# Fitting a nanobody to a DUF6471 helix

The target, a DUF6471 domain-containing protein from Pseudomonadota, poses an awkward chemical problem. Its binding site is largely helical, with glycines and alanines set among long charged side chains. A binder has to cover those low spots while accommodating the charges around them.

Target sequence: MTEQTTVLDDAYWKGYVRGLLKAEIARRNISYVEISERLAAQGIHESPQNISNKIARGTFGAIFMVQVLRVIGCEELNVK

Starting nanobody: EVQLVESGGGLVQAGGSLRLSCVASGILVEDAALAWYRQPPGNERDWVATIVDGIIEYADSVKGRFTVSRDNAKNTLYLQMNSLEPEDTATYYCWDVDNDIWGQGTLVTVSS

Structure prediction before any mutation:
Amino acid sequence: MTEQTTVLDDAYWKGYVRGLLKAEIARRNISYVEISERLAAQGIHESPQNISNKIARGTFGAIFMVQVLRVIGCEELNVK
Amino acid sequence: EVQLVESGGGLVQAGGSLRLSCVASGILVEDAALAWYRQPPGNERDWVATIVDGIIEYADSVKGRFTVSRDNAKNTLYLQMNSLEPEDTATYYCWDVDNDIWGQGTLVTVSS
């Protein structure tokens, strides 16, 4: 059996996407209450608690991620 | 309840250094999404730096001069400020992203 290099698992990727999204929120000082309000103005109904939970779990889909990035004014995302 | 307490501010000569501390309770610094902001006299709060899941980012104006670190045993976030300039004069705050909680701030004055 060939020895493999370290494999990045599901927990790693959940943390990675959580970190990407939360870092953009953090540098803009926008609360989850404000994000919820901005999403609602776009017809997207997510409570502040639900936003917080989705981000913390790192299991949100690409649609949710893009919706949040847009309402916080993020035009570019650097995937390192 | 979440609390953040900043300290370490003071008067320093241009070119000098200071280290700020943000001591947390009610959260673990090692797990938290935290940011440093500053408010110059008579101006709005400006973003300085963030630490989120091991990702550290700095505002362009402080890159190379300021360093964020943490001591998980002391539940403390640090901001090491080197090569200080008069334009760095401000009240410095730490902010907990997830809980939307601010510390009370610590004043840094940089004299020419």

Every structure and binding outcome here is computed, not measured. Numbering runs sequentially along each chain, without an antibody scheme. Mutations are always in the binder, and each variant is built on and compared with the working design, the best so far.

## CDR2 and the target helix

Problem: Binder Ile55 only grazes target Lys80. Does I55F improve predicted binding?

Solution: Yes, and it becomes the working design. Phe55 packs against target Tyr16, Gly19, Leu20 and Lys80. The ring probably covers enough hydrophobic surface to outweigh lost contacts from binder Thr50 and Asp53.

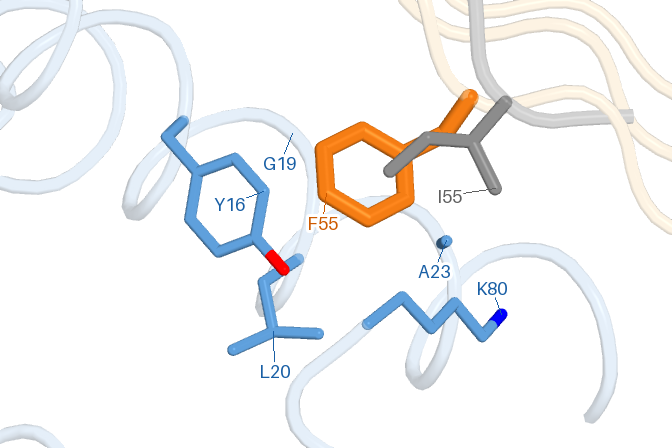
I55F beside target Tyr16, Gly19, Leu20 and Lys80, with the old side chain gray, the new one orange and target residues blue. Only one of the repeated predictions is pictured each time, with dashes for its possible hydrogen bonds; the text counts only contacts that most of the models share.

Problem: Phe55 covers that patch, while binder Glu57 pairs with target Lys80 but sits near the like-charged Glu24. Claim: F55L with E57W makes a better binder. Agree or disagree?

Solution: Disagree; predicted binding is far worse. Leu55 reaches only target Tyr16, while Trp57 lies on Gly19, Leu20 and Ala23. The tryptophan apparently cannot make up for the lost ring and salt bridge.

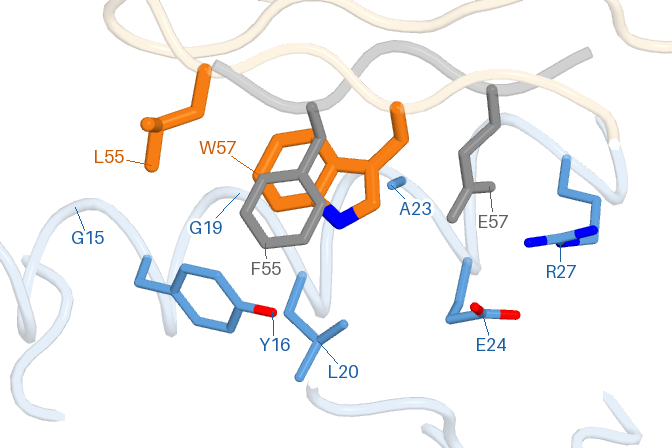
F55L and E57W with target Tyr16, Gly19, Leu20 and Ala23.

Problem: Binder Val52 touches target Gly19 and Lys22, and Gly54 has no lasting contact. Does V52A with G54I reduce affinity?

Solution: No, predicted affinity rises, and both are kept. Ala52 meets target Lys22 and Ala23, Ile54 reaches Tyr16, and binder Asp53 regains a hydrogen bond to the Gly19 backbone. Closer seating or the added packing could be responsible.

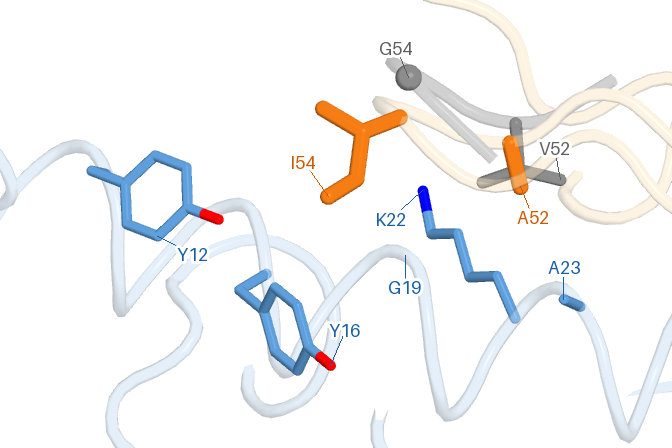
V52A and G54I with target Tyr16, Gly19, Lys22 and Ala23.

Problem: Phe55 still covers its patch, and Glu57, near target Glu24, now pairs with Arg27 and Lys80. Is a colleague right that F55I with E57R binds more poorly?

Solution: No, it is predicted to bind more strongly and becomes the working design. Ile55 holds target Tyr16, Gly19 and Leu20, while Arg57 hydrogen-bonds to the backbone of Asn78 and Lys80. Those bonds and relief of repulsion from Glu24 may help, though neither mutation is isolated.

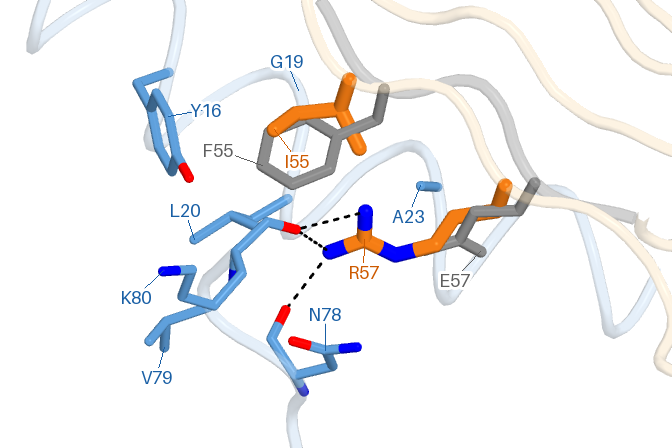
F55I and E57R with target Tyr16, Leu20, Asn78 and Lys80.

Problem: Ile55 now rests on target Tyr16, Gly19 and Leu20. Does I55P improve binding?

Solution: No, modelled binding worsens. Pro55 touches target Tyr16 and Lys80, binder Ile54 takes over Gly19 and Leu20, and binder Ala52 and Asp53 lose Gly19. Proline's constrained backbone probably reshapes the loop.

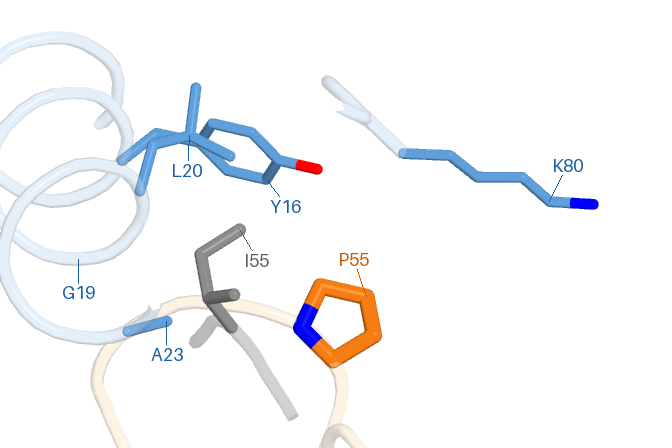
I55P with target Tyr16, Gly19, Leu20 and Lys80.

Problem: Binder Ile54 lies against target Tyr12 and Tyr16. Claim: I54E binds better. Agree or disagree?

Solution: Disagree; the prediction is about equal, so Ile54 stays. Glu54 touches both tyrosines, although binder Asp53 loses its hydrogen bond to Gly19. The position may be exposed enough to leave a charge in water.

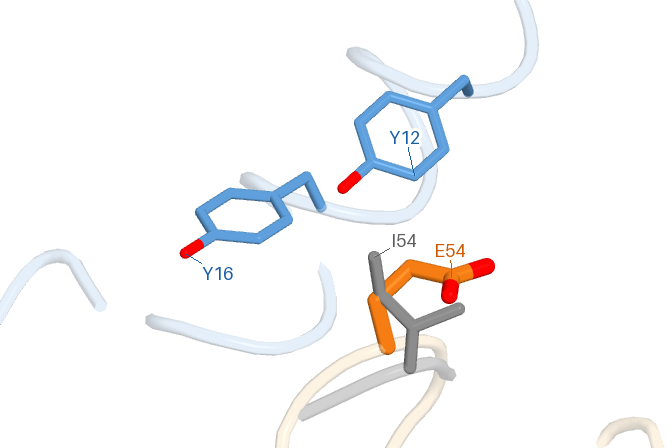
I54E with target Tyr12 and Tyr16.

Problem: Binder Ala52 sits on target Gly19, and Ile55 on Tyr16, Gly19 and Leu20. Does A52P with I55M reduce affinity?

Solution: Yes, predicted affinity falls sharply. Met55 keeps the same partners and Pro52 adds target Ala23, but binder Ala33, Thr50 and Asp53 all lose contacts. Proline may distort the loop, though methionine could contribute.

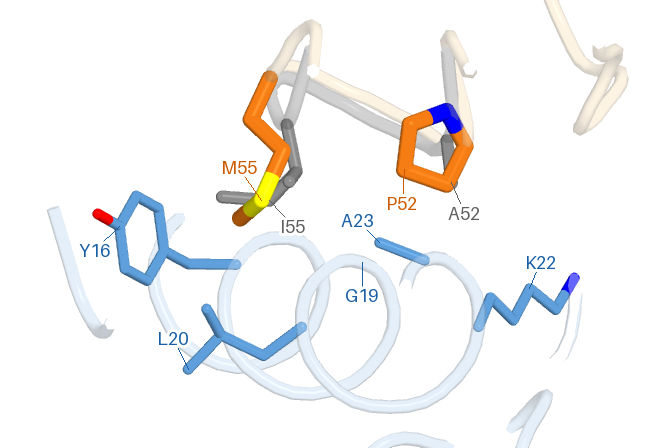
A52P and I55M with target Tyr16, Gly19, Leu20 and Ala23.

Problem: Binder Asp53 covers target Gly15 and Gly19, pairs with Arg18 and hydrogen-bonds to the Gly19 backbone, while Ile55 holds its patch. Is a colleague right that D53E with I55V binds more poorly?

Solution: Yes, the prediction agrees. Glu53 keeps the packing and salt bridge but not the hydrogen bond, and Val55 keeps its partners. Both lengths may fit less well; the bond alone is a doubtful explanation, since I54E loses it without evident cost.

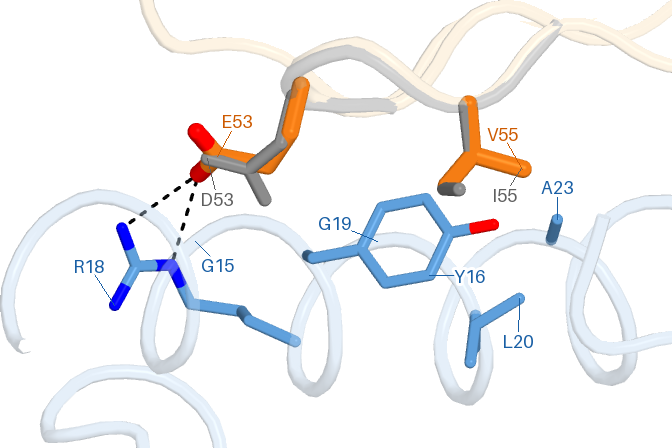
D53E and I55V with target Tyr16, Arg18, Gly19 and Leu20.

Problem: Ala52 touches target Gly19, and binder Arg57 bonds to the backbone of Asn78 and Lys80. Does A52P with R57E improve binding?

Solution: No, it is predicted to be far worse. The model finds no reliable placement, so contacts cannot explain the result. Proline at 52 is again a suspect, as is restoring negative charge near target Glu24.

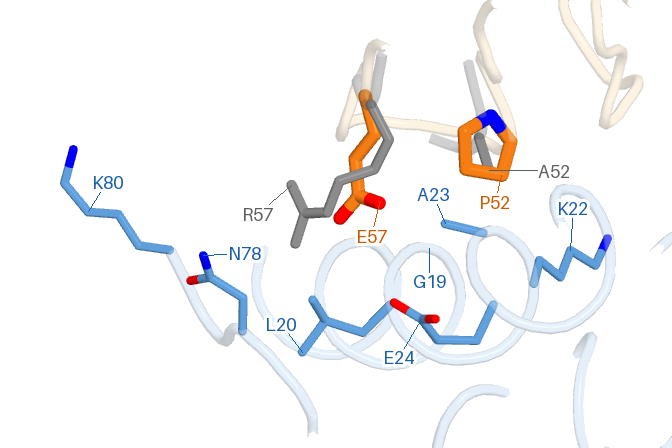
A52P and R57E with target Gly19, Glu24, Asn78 and Lys80.

Problem: Ile55 covers target Tyr16, Gly19 and Leu20. Claim: I55G binds better. Agree or disagree?

Solution: Disagree; computed binding is much worse. Gly55 makes no stable contact. Binder Ile54 moves onto Gly19 and Leu20, but Thr50, Ala52 and Asp53 lose packing, suggesting that the side chain at 55 anchors the loop.

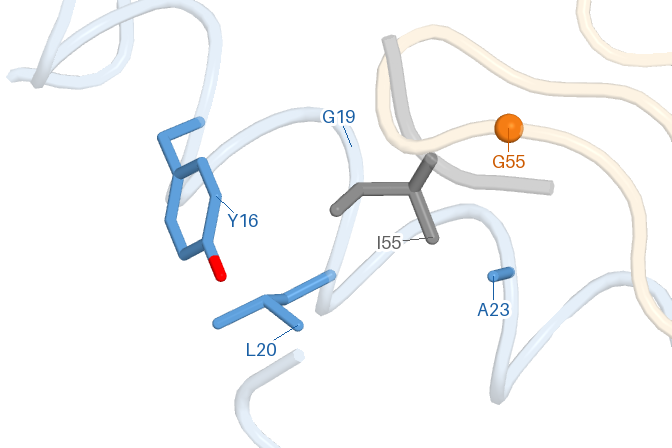
I55G with target Tyr16, Gly19 and Leu20.

Problem: Ile54 touches target Tyr12 and Tyr16, and Arg57 the backbone of Asn78 and Lys80. Does I54G with R57L reduce affinity?

Solution: Yes, predicted affinity drops. Gly54 leaves the tyrosines, and Leu57, whose side chain cannot hydrogen-bond, settles on target Ala23. Either loss could outweigh the extra packing by binder Ala52 and Ile55.

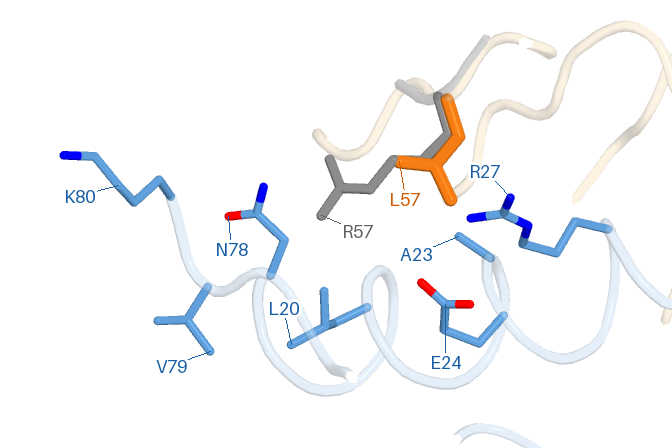
R57L with target Ala23, Asn78 and Lys80.

## CDR3 and its neighbors

Problem: Ala52 touches target Gly19, while binder Asp98 pairs with Lys22 and both packs against and hydrogen-bonds to Tyr32. Is a colleague right that A52S with D98S binds more poorly?

Solution: Yes, by a wide predicted margin. Ser52 gains a hydrogen bond to the target's Gly19 backbone, but Ser98 only brushes Lys22 and Tyr32. Losing the carboxylate is the likelier cause, though it is not tested alone.

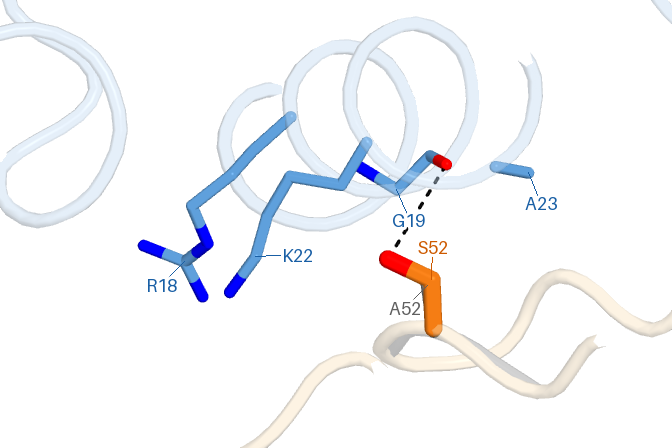
A52S with target Gly19, Lys22 and Ala23.

Problem: Binder Val97 rests on target Ala26. Does V97F improve binding?

Solution: No, predicted binding is far worse. Phe97 reaches target Lys22, Ile25, Ala26 and Tyr32, yet binder Thr50 loses Ala26 and binder Asp100 loses Ser31. The ring may prop the interface apart, so touching more residues need not mean fitting better.

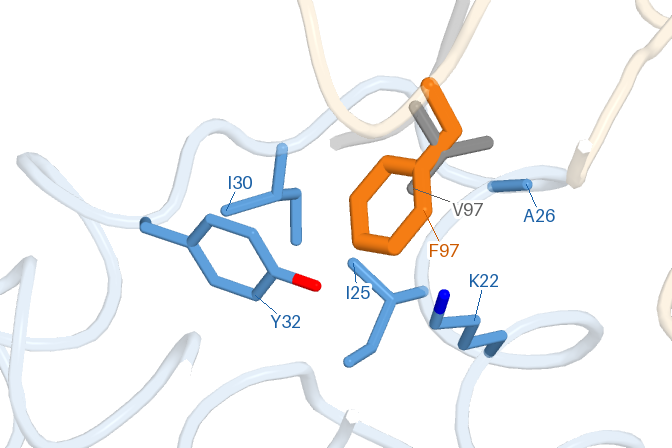
V97F with target Lys22, Ile25, Ala26 and Tyr32.

Problem: Val97 touches target Ala26, and binder Asp100 touches Ser31. Claim: V97T with D100K binds better. Agree or disagree?

Solution: Disagree; it is expected to bind much worse. Thr97 meets target Ile25 and Ala26, Lys100 keeps Ser31, and binder Trp95 loses Ala26. A hydroxyl on nonpolar surface could be costly, as could positive charge near this basic site.

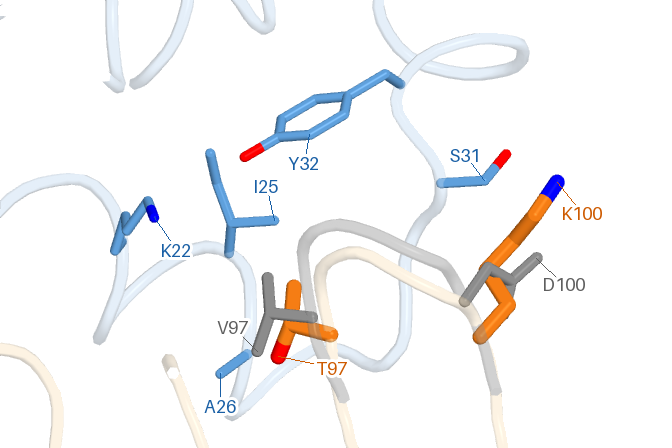
V97T and D100K with target Ile25, Ala26 and Ser31.

## The helix face from Tyr12 to Ala26

Problem: Ile54 lies against target Tyr12 and Tyr16. Does I54F reduce affinity?

Solution: No, predicted affinity holds steady, and Ile54 remains. Phe54 keeps both tyrosines and adds target Gly15, consistent with a permissive edge position.

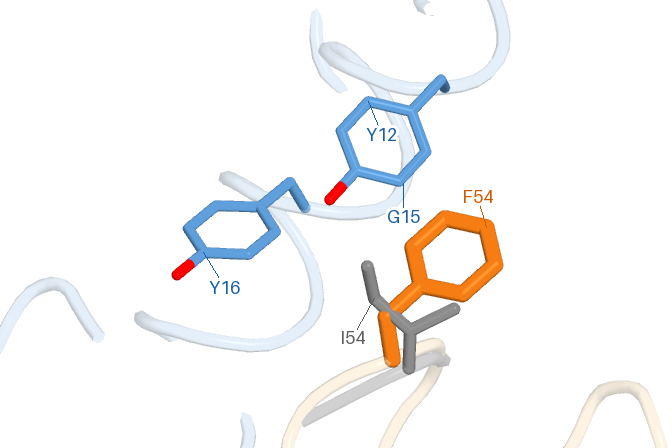
I54F with target Tyr12, Gly15 and Tyr16.

Problem: Ala52 touches target Gly19, while Asp53 engages Gly15, Arg18 and Gly19. Is a colleague right that A52G with D53P binds more poorly?

Solution: Yes, far more poorly in the model. Neither new residue holds a contact. The Arg18 salt bridge disappears, and changing the backbone's flexibility at adjacent positions may also unsettle the loop.

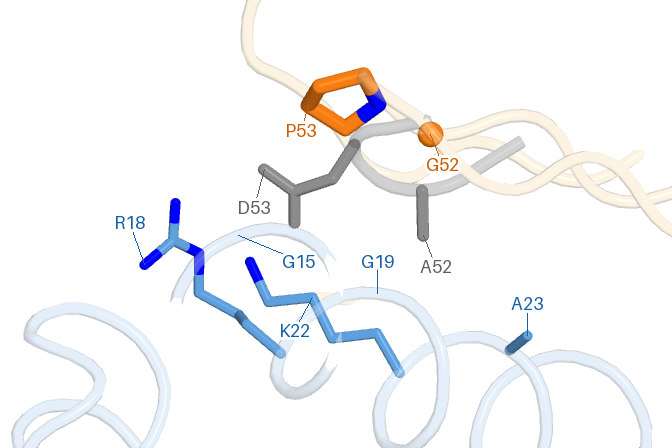
A52G and D53P with target Gly15, Arg18 and Gly19.

Problem: Binder Ala35 grazes target Ala26, and Trp95 packs against Ala26 and Asn29. Does A35Y with W95Y improve binding?

Solution: No, the prediction is much worse. With no trustworthy docked structure, crowding at 35 and loss of the tryptophan's broad surface remain guesses.

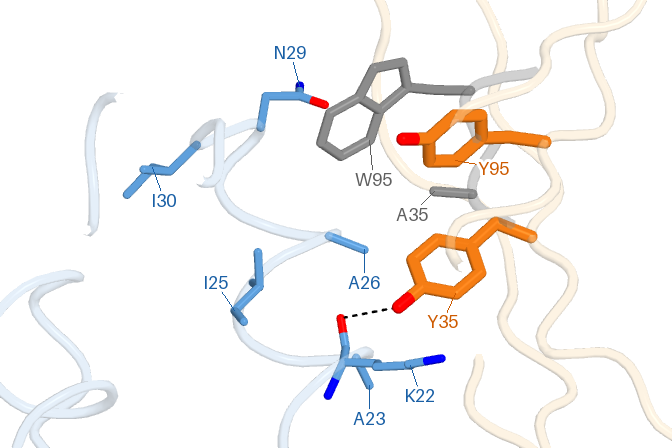
A35Y and W95Y with target Ala26 and Asn29.

Problem: Binder Thr50 contacts target Ala23 and Ala26. Claim: T50A binds better. Agree or disagree?

Solution: Disagree; predicted binding is about equal, and Thr50 stays. Ala50 scarcely reaches either alanine, but binder Ala35 gains packing on Ala26 and Ala52 on Lys22, perhaps compensating.

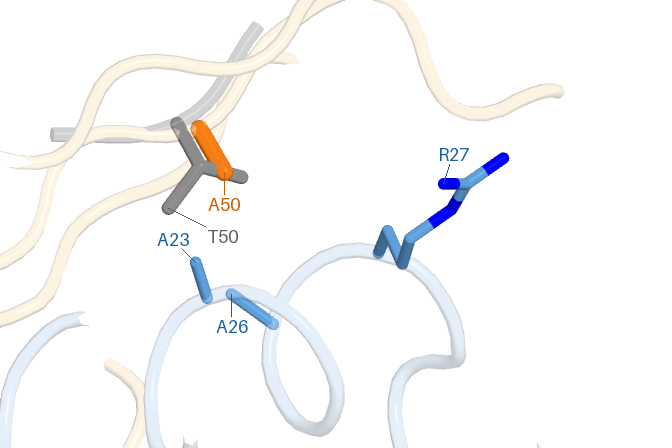
T50A with target Ala23 and Ala26.

Problem: Ile54 contacts target Tyr12 and Tyr16. Does I54L reduce affinity?

Solution: No, computed affinity is comparable, and the working design stands. Leu54 touches the same tyrosines, so the side chain's branching seems unimportant here.

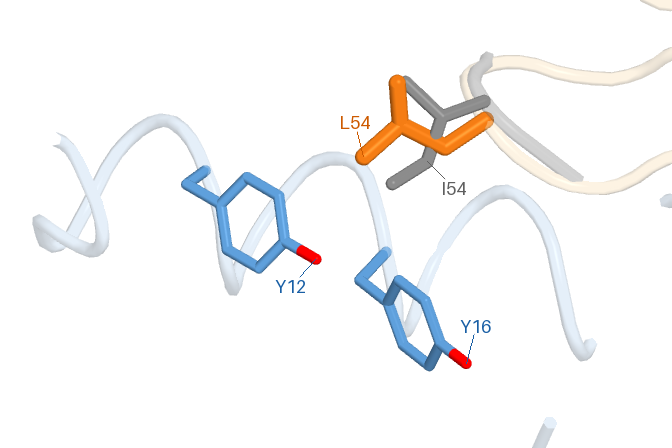
I54L with target Tyr12 and Tyr16.

## What this target wants

The best design comes from the fourth variant and differs from the start by V52A, G54I and E57R. It is predicted to bind far better than the starting nanobody, with a confidently modelled interface.

Final sequence: EVQLVESGGGLVQAGGSLRLSCVASGILVEDAALAWYRQPPGNERDWVATIADIIIRYADSVKGRFTVSRDNAKNTLYLQMNSLEPEDTATYYCWDVDNDIWGQGTLVTVSS

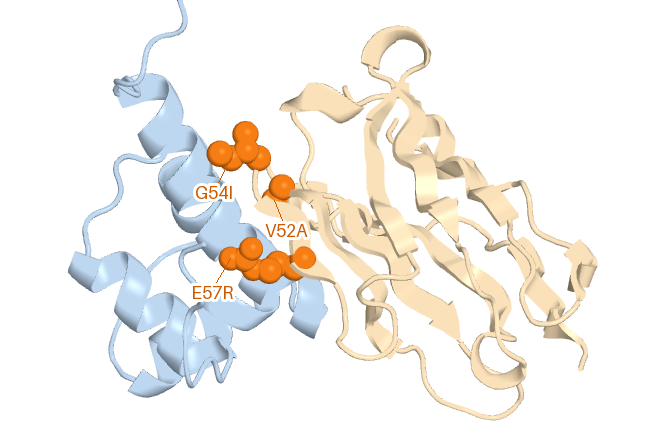
The whole final complex, with the target pale blue, the binder pale orange and side chains that differ from the start as orange spheres.

In CDR2, the predictions favor a substantial hydrophobic side chain at 55, isoleucine or phenylalanine, over target Tyr16, Gly19 and Leu20. Position 54 accepts varied side chains against Tyr12 and Tyr16. Alanine at 52, aspartate at 53 facing target Arg18, and arginine at 57 reaching the target backbone complete the preferred loop, although their support comes from paired mutations.

In CDR3, they favor compact, nonpolar Val97 over target Ala26, Asp98 against Lys22 and Tyr32, and Trp95 against Ala26 and Asn29. Binder framework residues Tyr37, Trp47 and Trp102 contact the target's Ala26 to Asn29 stretch but are never varied, while Thr50 tolerates alanine.

The predictions disfavor glycine or proline at 55 and a bulky ring at 97. Paired mutations also argue against proline at 52 or 53 and against giving up the acidic side chains at 53, 98 and 100.